Single and paired swaps in a minibinder against MSS4

The target is the guanine nucleotide exchange factor MSS4 from Saccharomycetaceae, and the binder is a minibinder of 64 residues.

Target sequence: MRAQCAFPGCHSAIIEITEPRTAQLPPDALESFQLMQRPDSKLGQFVIVDDVWDFDNIGVSKDLPNQSKPIEVSFNWNNKHYSVDRCIKYLICADCDRGPIGVVVHTKENQQLYILSLDSTSSK
Starting binder, the first baseline: SIEVEEIIKRIGDYKVLIVIIRERDRRGRLEIRVIIYVRRGDEIRVFEFTLPNEDEVRRLVESI

Predicted complex (target, then binder):
Amino acid sequence: MRAQCAFPGCHSAIIEITEPRTAQLPPDALESFQLMQRPDSKLGQFVIVDDVWDFDNIGVSKDLPNQSKPIEVSFNWNNKHYSVDRCIKYLICADCDRGPIGVVVHTKENQQLYILSLDSTSSK
Amino acid sequence: SIEVEEIIKRIGDYKVLIVIIRERDRRGRLEIRVIIYVRRGDEIRVFEFTLPNEDEVRRLVESI
Repeated sequence: MRAQCAFPGCHSAIIEITEPRTAQLPPDALESFQLMQRPDSKLGQFVIVDDVWDFDNIGVSKDLPNQSKPIEVSFNWNNKHYSVDRCIKYLICADCDRGPIGVVVHTKENQQLYILSLDSTSSK
Repeated sequence: SIEVEEIIKRIGDYKVLIVIIRERDRRGRLEIRVIIYVRRGDEIRVFEFTLPNEDEVRRLVESI
């Protein structure tokens, strides 16, 4: 199963969805990250990788401006707990430039993670 | 100011990482550098060049 661009006429294949890559995030994570949300989609599931090369197709936008509010998102992934320190960049579709469909974050555990929303993409 | 954009695309057996570096000098002139990493298996090739404007960036990305 692959996450793909949800825009009609695009359907770019973004990344293979595997159990080690998936995580459940808090129910307000989409709003906290200011991501687009497909109508009728409230999965709360995300794909997380630590290497941009794991994507088949993705755009990583320019740096986000300084955030005025703290981002209060934490989650478990691969048997480790992470807390977001700040959002660095948005993830967008490489082919149609639509989004944002995810974020690049720096965590308080000093790790950079790529977090793709499965509520912002579709699957095949 | 420096702005960095990254794009990953899969093309057959290859993955391509396109790094677009946009720099504006103090007079506001835009300089665009592009670094392209082409990966196939364990091998990687690197290409670096400049582009004159955003239209050429769009054409490059669409051609890959």

Every structure and outcome below is a computer prediction, estimated from modelled interfaces; none has been measured.

The first variant carries V4A, on the binder's first strand. It scores below the baseline, so Val4 stays. The binder's backbone at this position hydrogen-bonds to the target's Lys89, and that bond survives the swap. What changes is the side chain, which loses greasy bulk; that loss is a plausible reason for the drop, though Val4's side chain has no listed contact of its own.

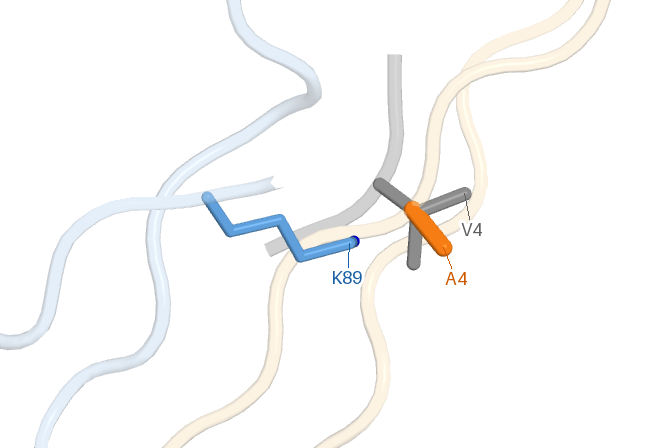
V4A on the binder, with the target's Lys89; the old side chain is gray, the new one orange and the target blue. Only one of the repeated predictions is pictured each time, with dashes for its possible hydrogen bonds; the description keeps to bonds found in a majority of the models.

Next come K9Q/K15Y, on strands 1 and 2. The pair is much less likely to bind, by the model, and is dropped. In the baseline, Lys9 lies against the target's Ala94 and forms a salt bridge with Asp95. Lys15 lies on Trp53, hydrogen-bonds to the backbone of Trp53 and Phe55, and pairs with Asp56. Both swaps remove a positive charge facing an acidic residue, which may be the cause. The new contacts cannot be read with confidence, and the two effects cannot be separated.

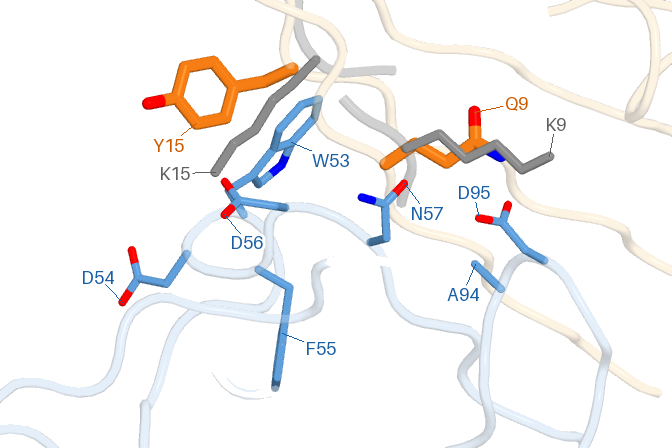
K9Q/K15Y laid onto the earlier design's pose, with the target's Trp53, Asp54, Phe55, Asp56, Asn57, Ala94 and Asp95.

The variant E5Q/L17I is predicted to bind far worse than the baseline, which is kept. Glu5 only grazes the target's Val60, and Gln5 does little more, adding a light touch on Ser61. On strand 2, Leu17 rests on the target's Trp53, as does Ile17. Nearby, however, the binder's Ile8 loses its contacts with Trp53 and Asp56. The branched shape of Ile17 may disturb the packing here, but the pairing leaves that unproven.

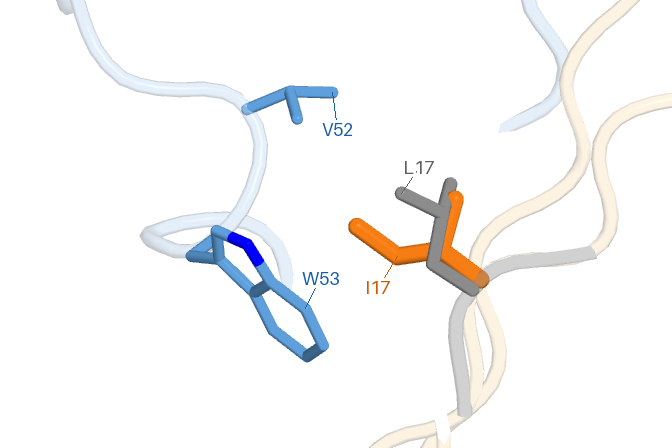
L17I on the binder's second strand, with the target's Val52 and Trp53.

I8V/R39A, on strands 1 and 3, scores below the baseline and is not kept. Ile8 reaches the target's Val52, Trp53, Phe55, Asp56 and Ile58, while the smaller Val8 touches only Val52 and Ile58. Its backbone hydrogen bond with Ile58 remains. Ala39 still contacts Trp53, as Arg39 did. The lost reach at position 8 is the likelier explanation, although R39A may contribute.

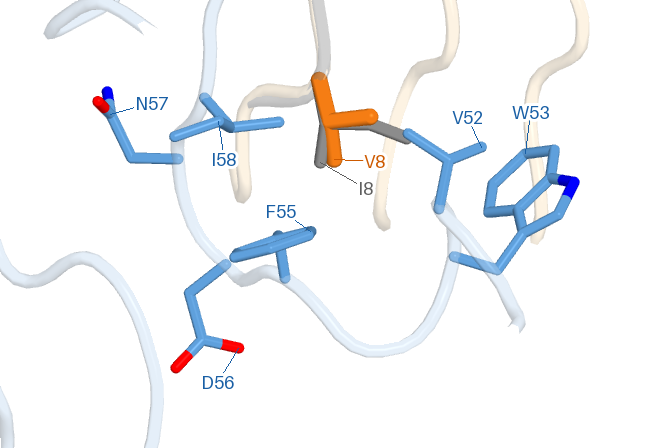
I8V on the binder's first strand, with the target's Val52, Trp53, Phe55, Asp56, Asn57 and Ile58.

With E5I alone, the prediction hardly moves: the swap looks harmless, and the baseline keeps Glu5. The acid's faint touch on the target's Val60 gives way to a fuller contact between Ile5 and Ser61. A greasy side chain gains little from a small polar neighbor, which may be why the extra contact brings no benefit.

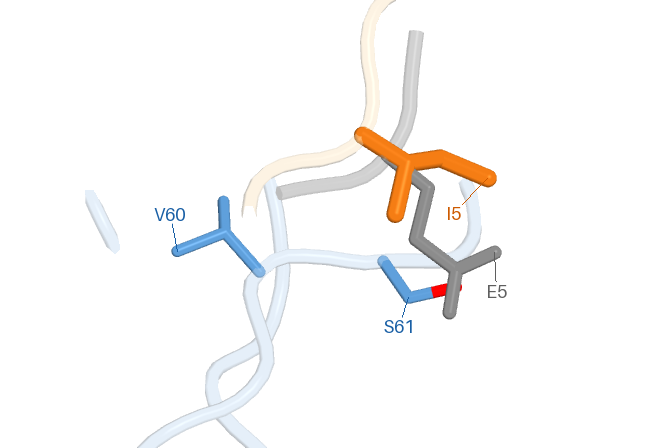
E5I on the binder's first strand, with the target's Val60 and Ser61.

The variant E48V changes a residue on strand 4. It scores above the baseline and becomes the new one, so Val48 is carried forward. Neither Glu48 nor Val48 has a steady contact with the target, so any benefit must be indirect. In the new model, the binder's Glu5 sits against the target's Ser61 and Lys62, but the contacts do not show how position 48 would bring this about.

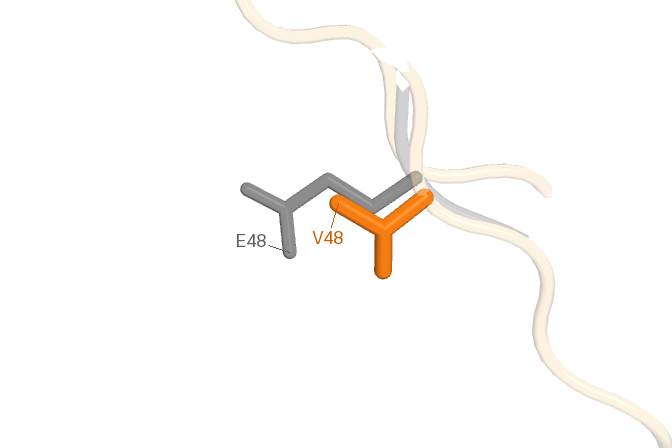
E48V on the binder's fourth strand, with no target residue close enough to be drawn.

V4Y/E5H, two neighbors on strand 1, is predicted to bind much more weakly than the new baseline, and neither swap is kept. Tyr4 preserves the backbone hydrogen bond to the target's Lys89 and adds side-chain contact with that same residue. His5 keeps Ser61 but loses Lys62. Tyr4 is far bulkier than Val4 and may strain the strand, but the contacts do not settle which swap does the damage.

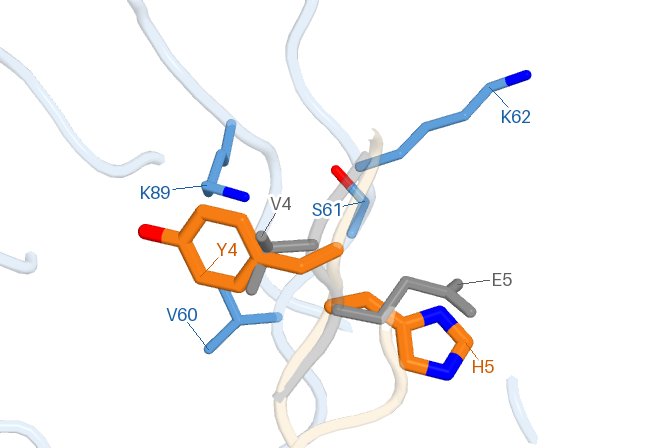
V4Y/E5H on the binder, with the target's Val60, Ser61, Lys62 and Lys89.

V16L/Y37W enlarges one residue on strand 2 and one on strand 3. The model rates it far less likely to bind, and the baseline stands. Val16 has no steady contact, and Leu16 merely brushes the target's Trp53. Tyr37 and Trp37 both lie against Trp53. Elsewhere, the binder's Glu5 loses Ser61 and Lys62. Added bulk may shift how the strands sit, but the direct contacts do not explain so large a fall.

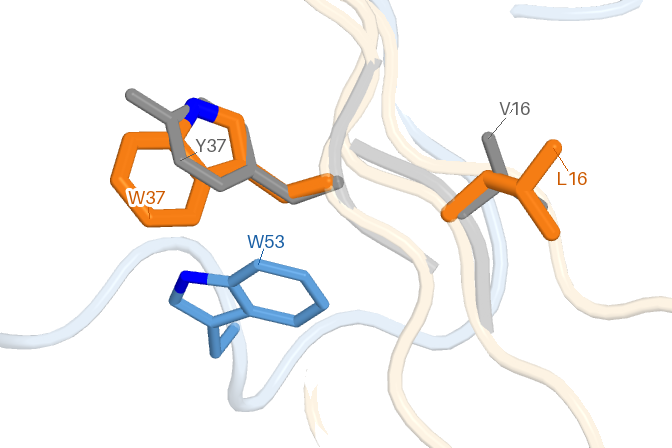
V16L/Y37W on the binder, with the target's Trp53.

K15R keeps the positive charge on strand 2, yet it is predicted to be very harmful, and Lys15 remains. The baseline lysine touches the target's Trp53, hydrogen-bonds to the backbone of Trp53 and Phe55, and pairs with Asp56. No trustworthy set of contacts emerges for Arg15. Since the charge is unchanged, the larger, differently shaped head group of arginine is a reasonable suspect.

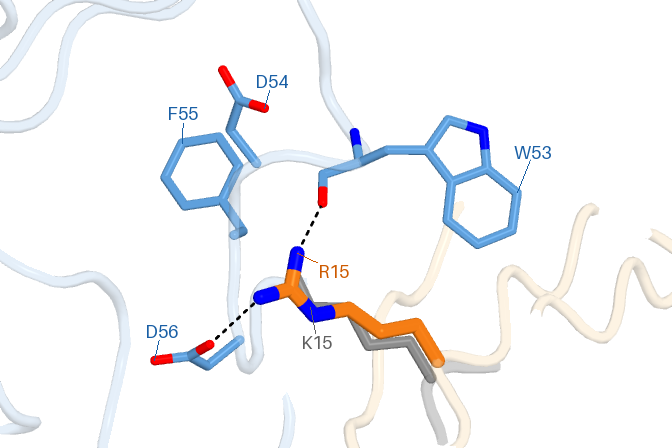
K15R on the binder's second strand, with the target's Trp53, Asp54, Phe55 and Asp56.

E5I/K9N scores below the baseline, and both positions revert. Ile5 holds on to the target's Lys62 but gives up Ser61. Asn9 loses Ala94 and the salt bridge with Asp95, gaining a hydrogen bond to Asn57. Asparagine is shorter than lysine and uncharged, so it cannot replace that salt bridge; this may account for part of the drop, with E5I a possible contributor.

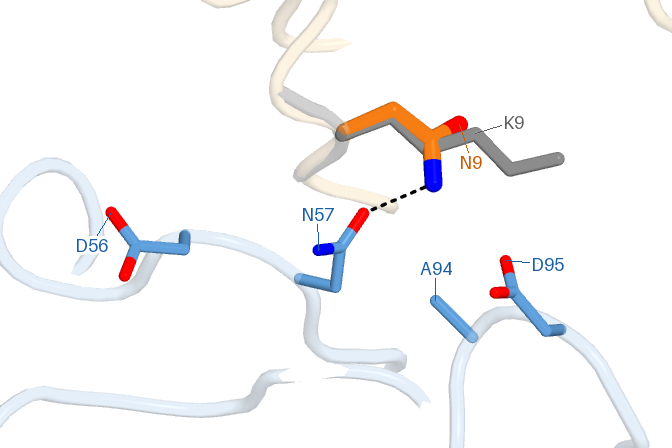
K9N on the binder's first strand, with the target's Asp56, Asn57, Ala94 and Asp95.

L17M, on strand 2, leaves the score essentially where it was, and the baseline keeps Leu17. Both side chains rest on the target's Trp53. The binder's Ile8 loses its contact with Asp56, without visible cost. Leucine and methionine are both greasy and similar in size, which probably explains the even result.

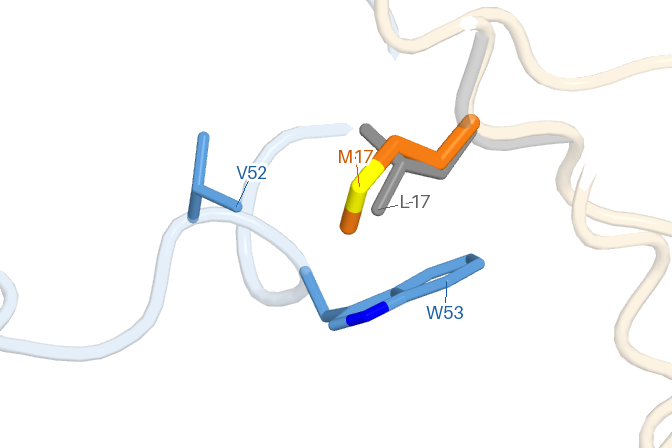
L17M on the binder's second strand, with the target's Val52 and Trp53.

E6Y, on strand 1, is predicted to bind about as well as the baseline, which is left unchanged. Glu6 touches the target's Val60 and shares a backbone-to-backbone hydrogen bond with it. Tyr6 keeps both and adds Val52, Lys89 and Tyr114, including a hydrogen bond to Tyr114. Meanwhile, the binder's Glu5 loses Lys62. Gaining contacts is evidently not enough to raise the prediction, and the model does not show what offsets them.

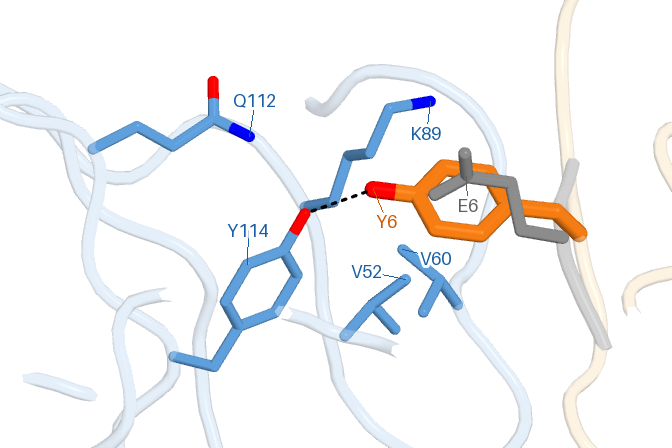
E6Y on the binder's first strand, with the target's Val52, Val60, Lys89, Gln112 and Tyr114.

I8F puts an aromatic ring at the center of strand 1. It scores far below the baseline and is dropped. Phe8 retains the target's Val52, Trp53 and Ile58 and gains Val60, but loses Phe55 and Asp56. Around it, Val4 loses its hydrogen bond to Lys89, and the binder's Glu5 moves near the target's Asp97, where like charges repel. The rigid ring is probably too bulky for this spot.

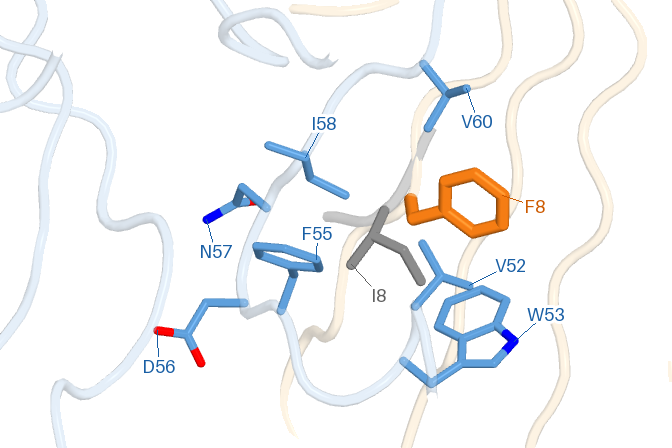
I8F on the binder's first strand, with the target's Val52, Trp53, Phe55, Asp56, Asn57, Ile58 and Val60.

K15M swaps the strand 2 lysine for an uncharged side chain. It is predicted to bind far worse, so Lys15 stays again. Methionine is long and greasy, but it cannot form lysine's salt bridge with the target's Asp56 or its hydrogen bonds to the backbone of Trp53 and Phe55. That loss is the likely reason, though Met15's own contacts are too uncertain to describe.

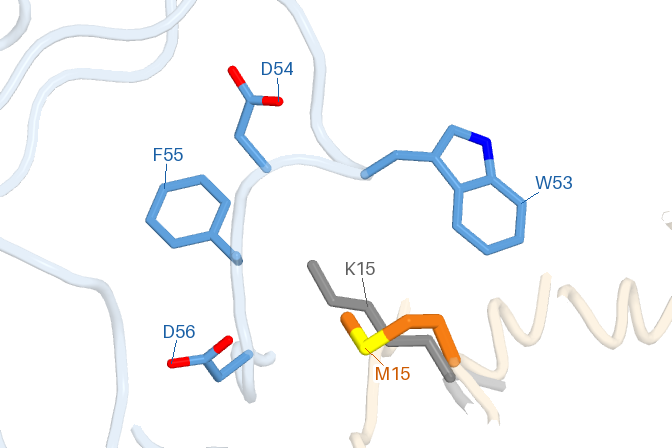
K15M on the binder's second strand, with the target's Trp53, Asp54, Phe55 and Asp56.

I8W is, by the model, much less likely to bind than the baseline, which keeps Ile8. Trp8 still meets the target's Val52, Trp53 and Ile58 but loses Phe55 and Asp56. New polar links appear, from the binder's Glu6 to Lys89 and from Lys9 to Asn57, while Val4 loses its hydrogen bond to Lys89. As with phenylalanine, excess size seems the simplest explanation.

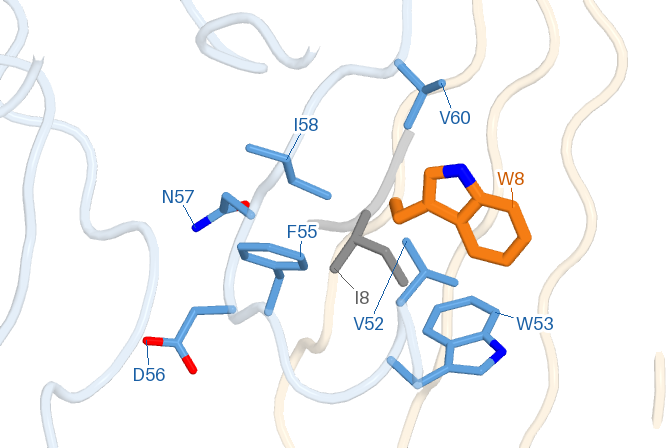
I8W on the binder's first strand, with the target's Val52, Trp53, Phe55, Asp56, Asn57, Ile58 and Val60.

E54D, on the binder's helix, is predicted to be harmless, with no real change in score, and Glu54 is retained. Neither side chain has a steady contact with the target. The swap also preserves the negative charge, so a flat result is unsurprising.

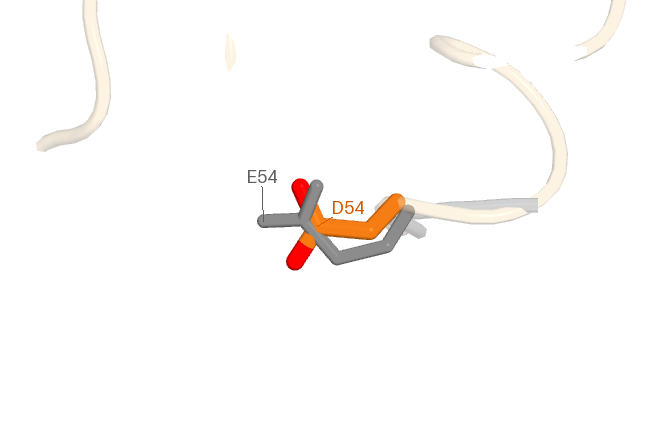
E54D on the binder's helix, with no target residue close enough to be drawn.

I2P/I8M, in the leading loop and on strand 1, is predicted to bind better than the baseline, and both swaps are carried forward. Position 2 has no steady contact before or after. Met8 keeps the target's Val52, Trp53 and Phe55 and the backbone hydrogen bond with Ile58, and the binder's Leu17 now also reaches Val52. Lys9 loses its salt bridge with Asp95. Methionine's flexibility may suit this greasy patch, but the gain belongs to the pair.

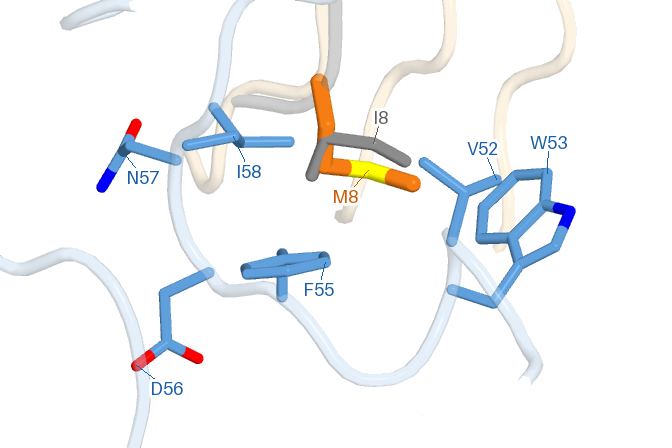
I8M on the binder's first strand, with the target's Val52, Trp53, Phe55, Asp56, Asn57 and Ile58.

That variant is the overall best. It carries I2P, I8M and E48V, and scores above the starting design.

Final binder: SPEVEEIMKRIGDYKVLIVIIRERDRRGRLEIRVIIYVRRGDEIRVFVFTLPNEDEVRRLVESI

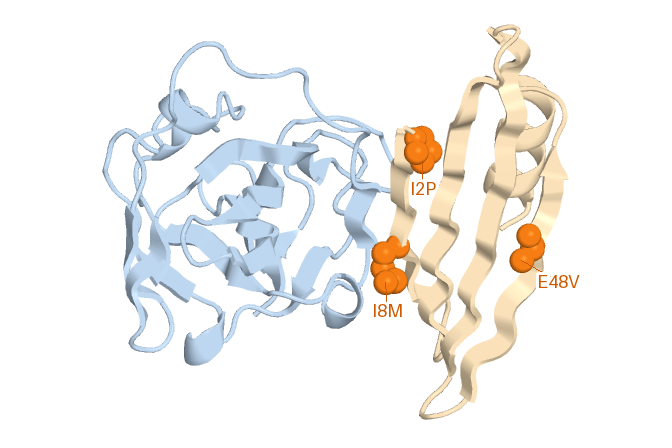
The whole final complex, with the target pale blue, the binder pale orange and the side chains that differ from the start as orange spheres.

What the predictions favor is a binder whose first two strands cover the target's Val52 to Val60 stretch. Position 8 calls for a slim, greasy side chain with reach: isoleucine serves and methionine appears in the best design, while phenylalanine and tryptophan fall far behind, and valine drops alongside R39A. Position 15 calls for lysine specifically, since neither arginine's charge nor methionine's length is enough. Position 17 accepts leucine or methionine against Trp53; isoleucine is doubtful, having been tried only with E5Q. At position 4, valine is favored over alanine, and tyrosine is suspect but was tested only with E5H.

Other positions are less settled. Lysine at 9 is the safer choice, but its replacements always came with other swaps, and the best design does without its salt bridge to Asp95. Position 6 tolerates tyrosine, and position 5 tolerated isoleucine in the starting design. Arg10, which pairs with Asp56, was never varied, while Tyr37 and Arg39, both against Trp53, changed only in pairs. Away from the interface, valine at 48 is favored for reasons the contacts do not reveal. The main things to avoid are bulky rings at position 8 and any replacement of Lys15 tried here; extra contacts alone are no guarantee of a better prediction.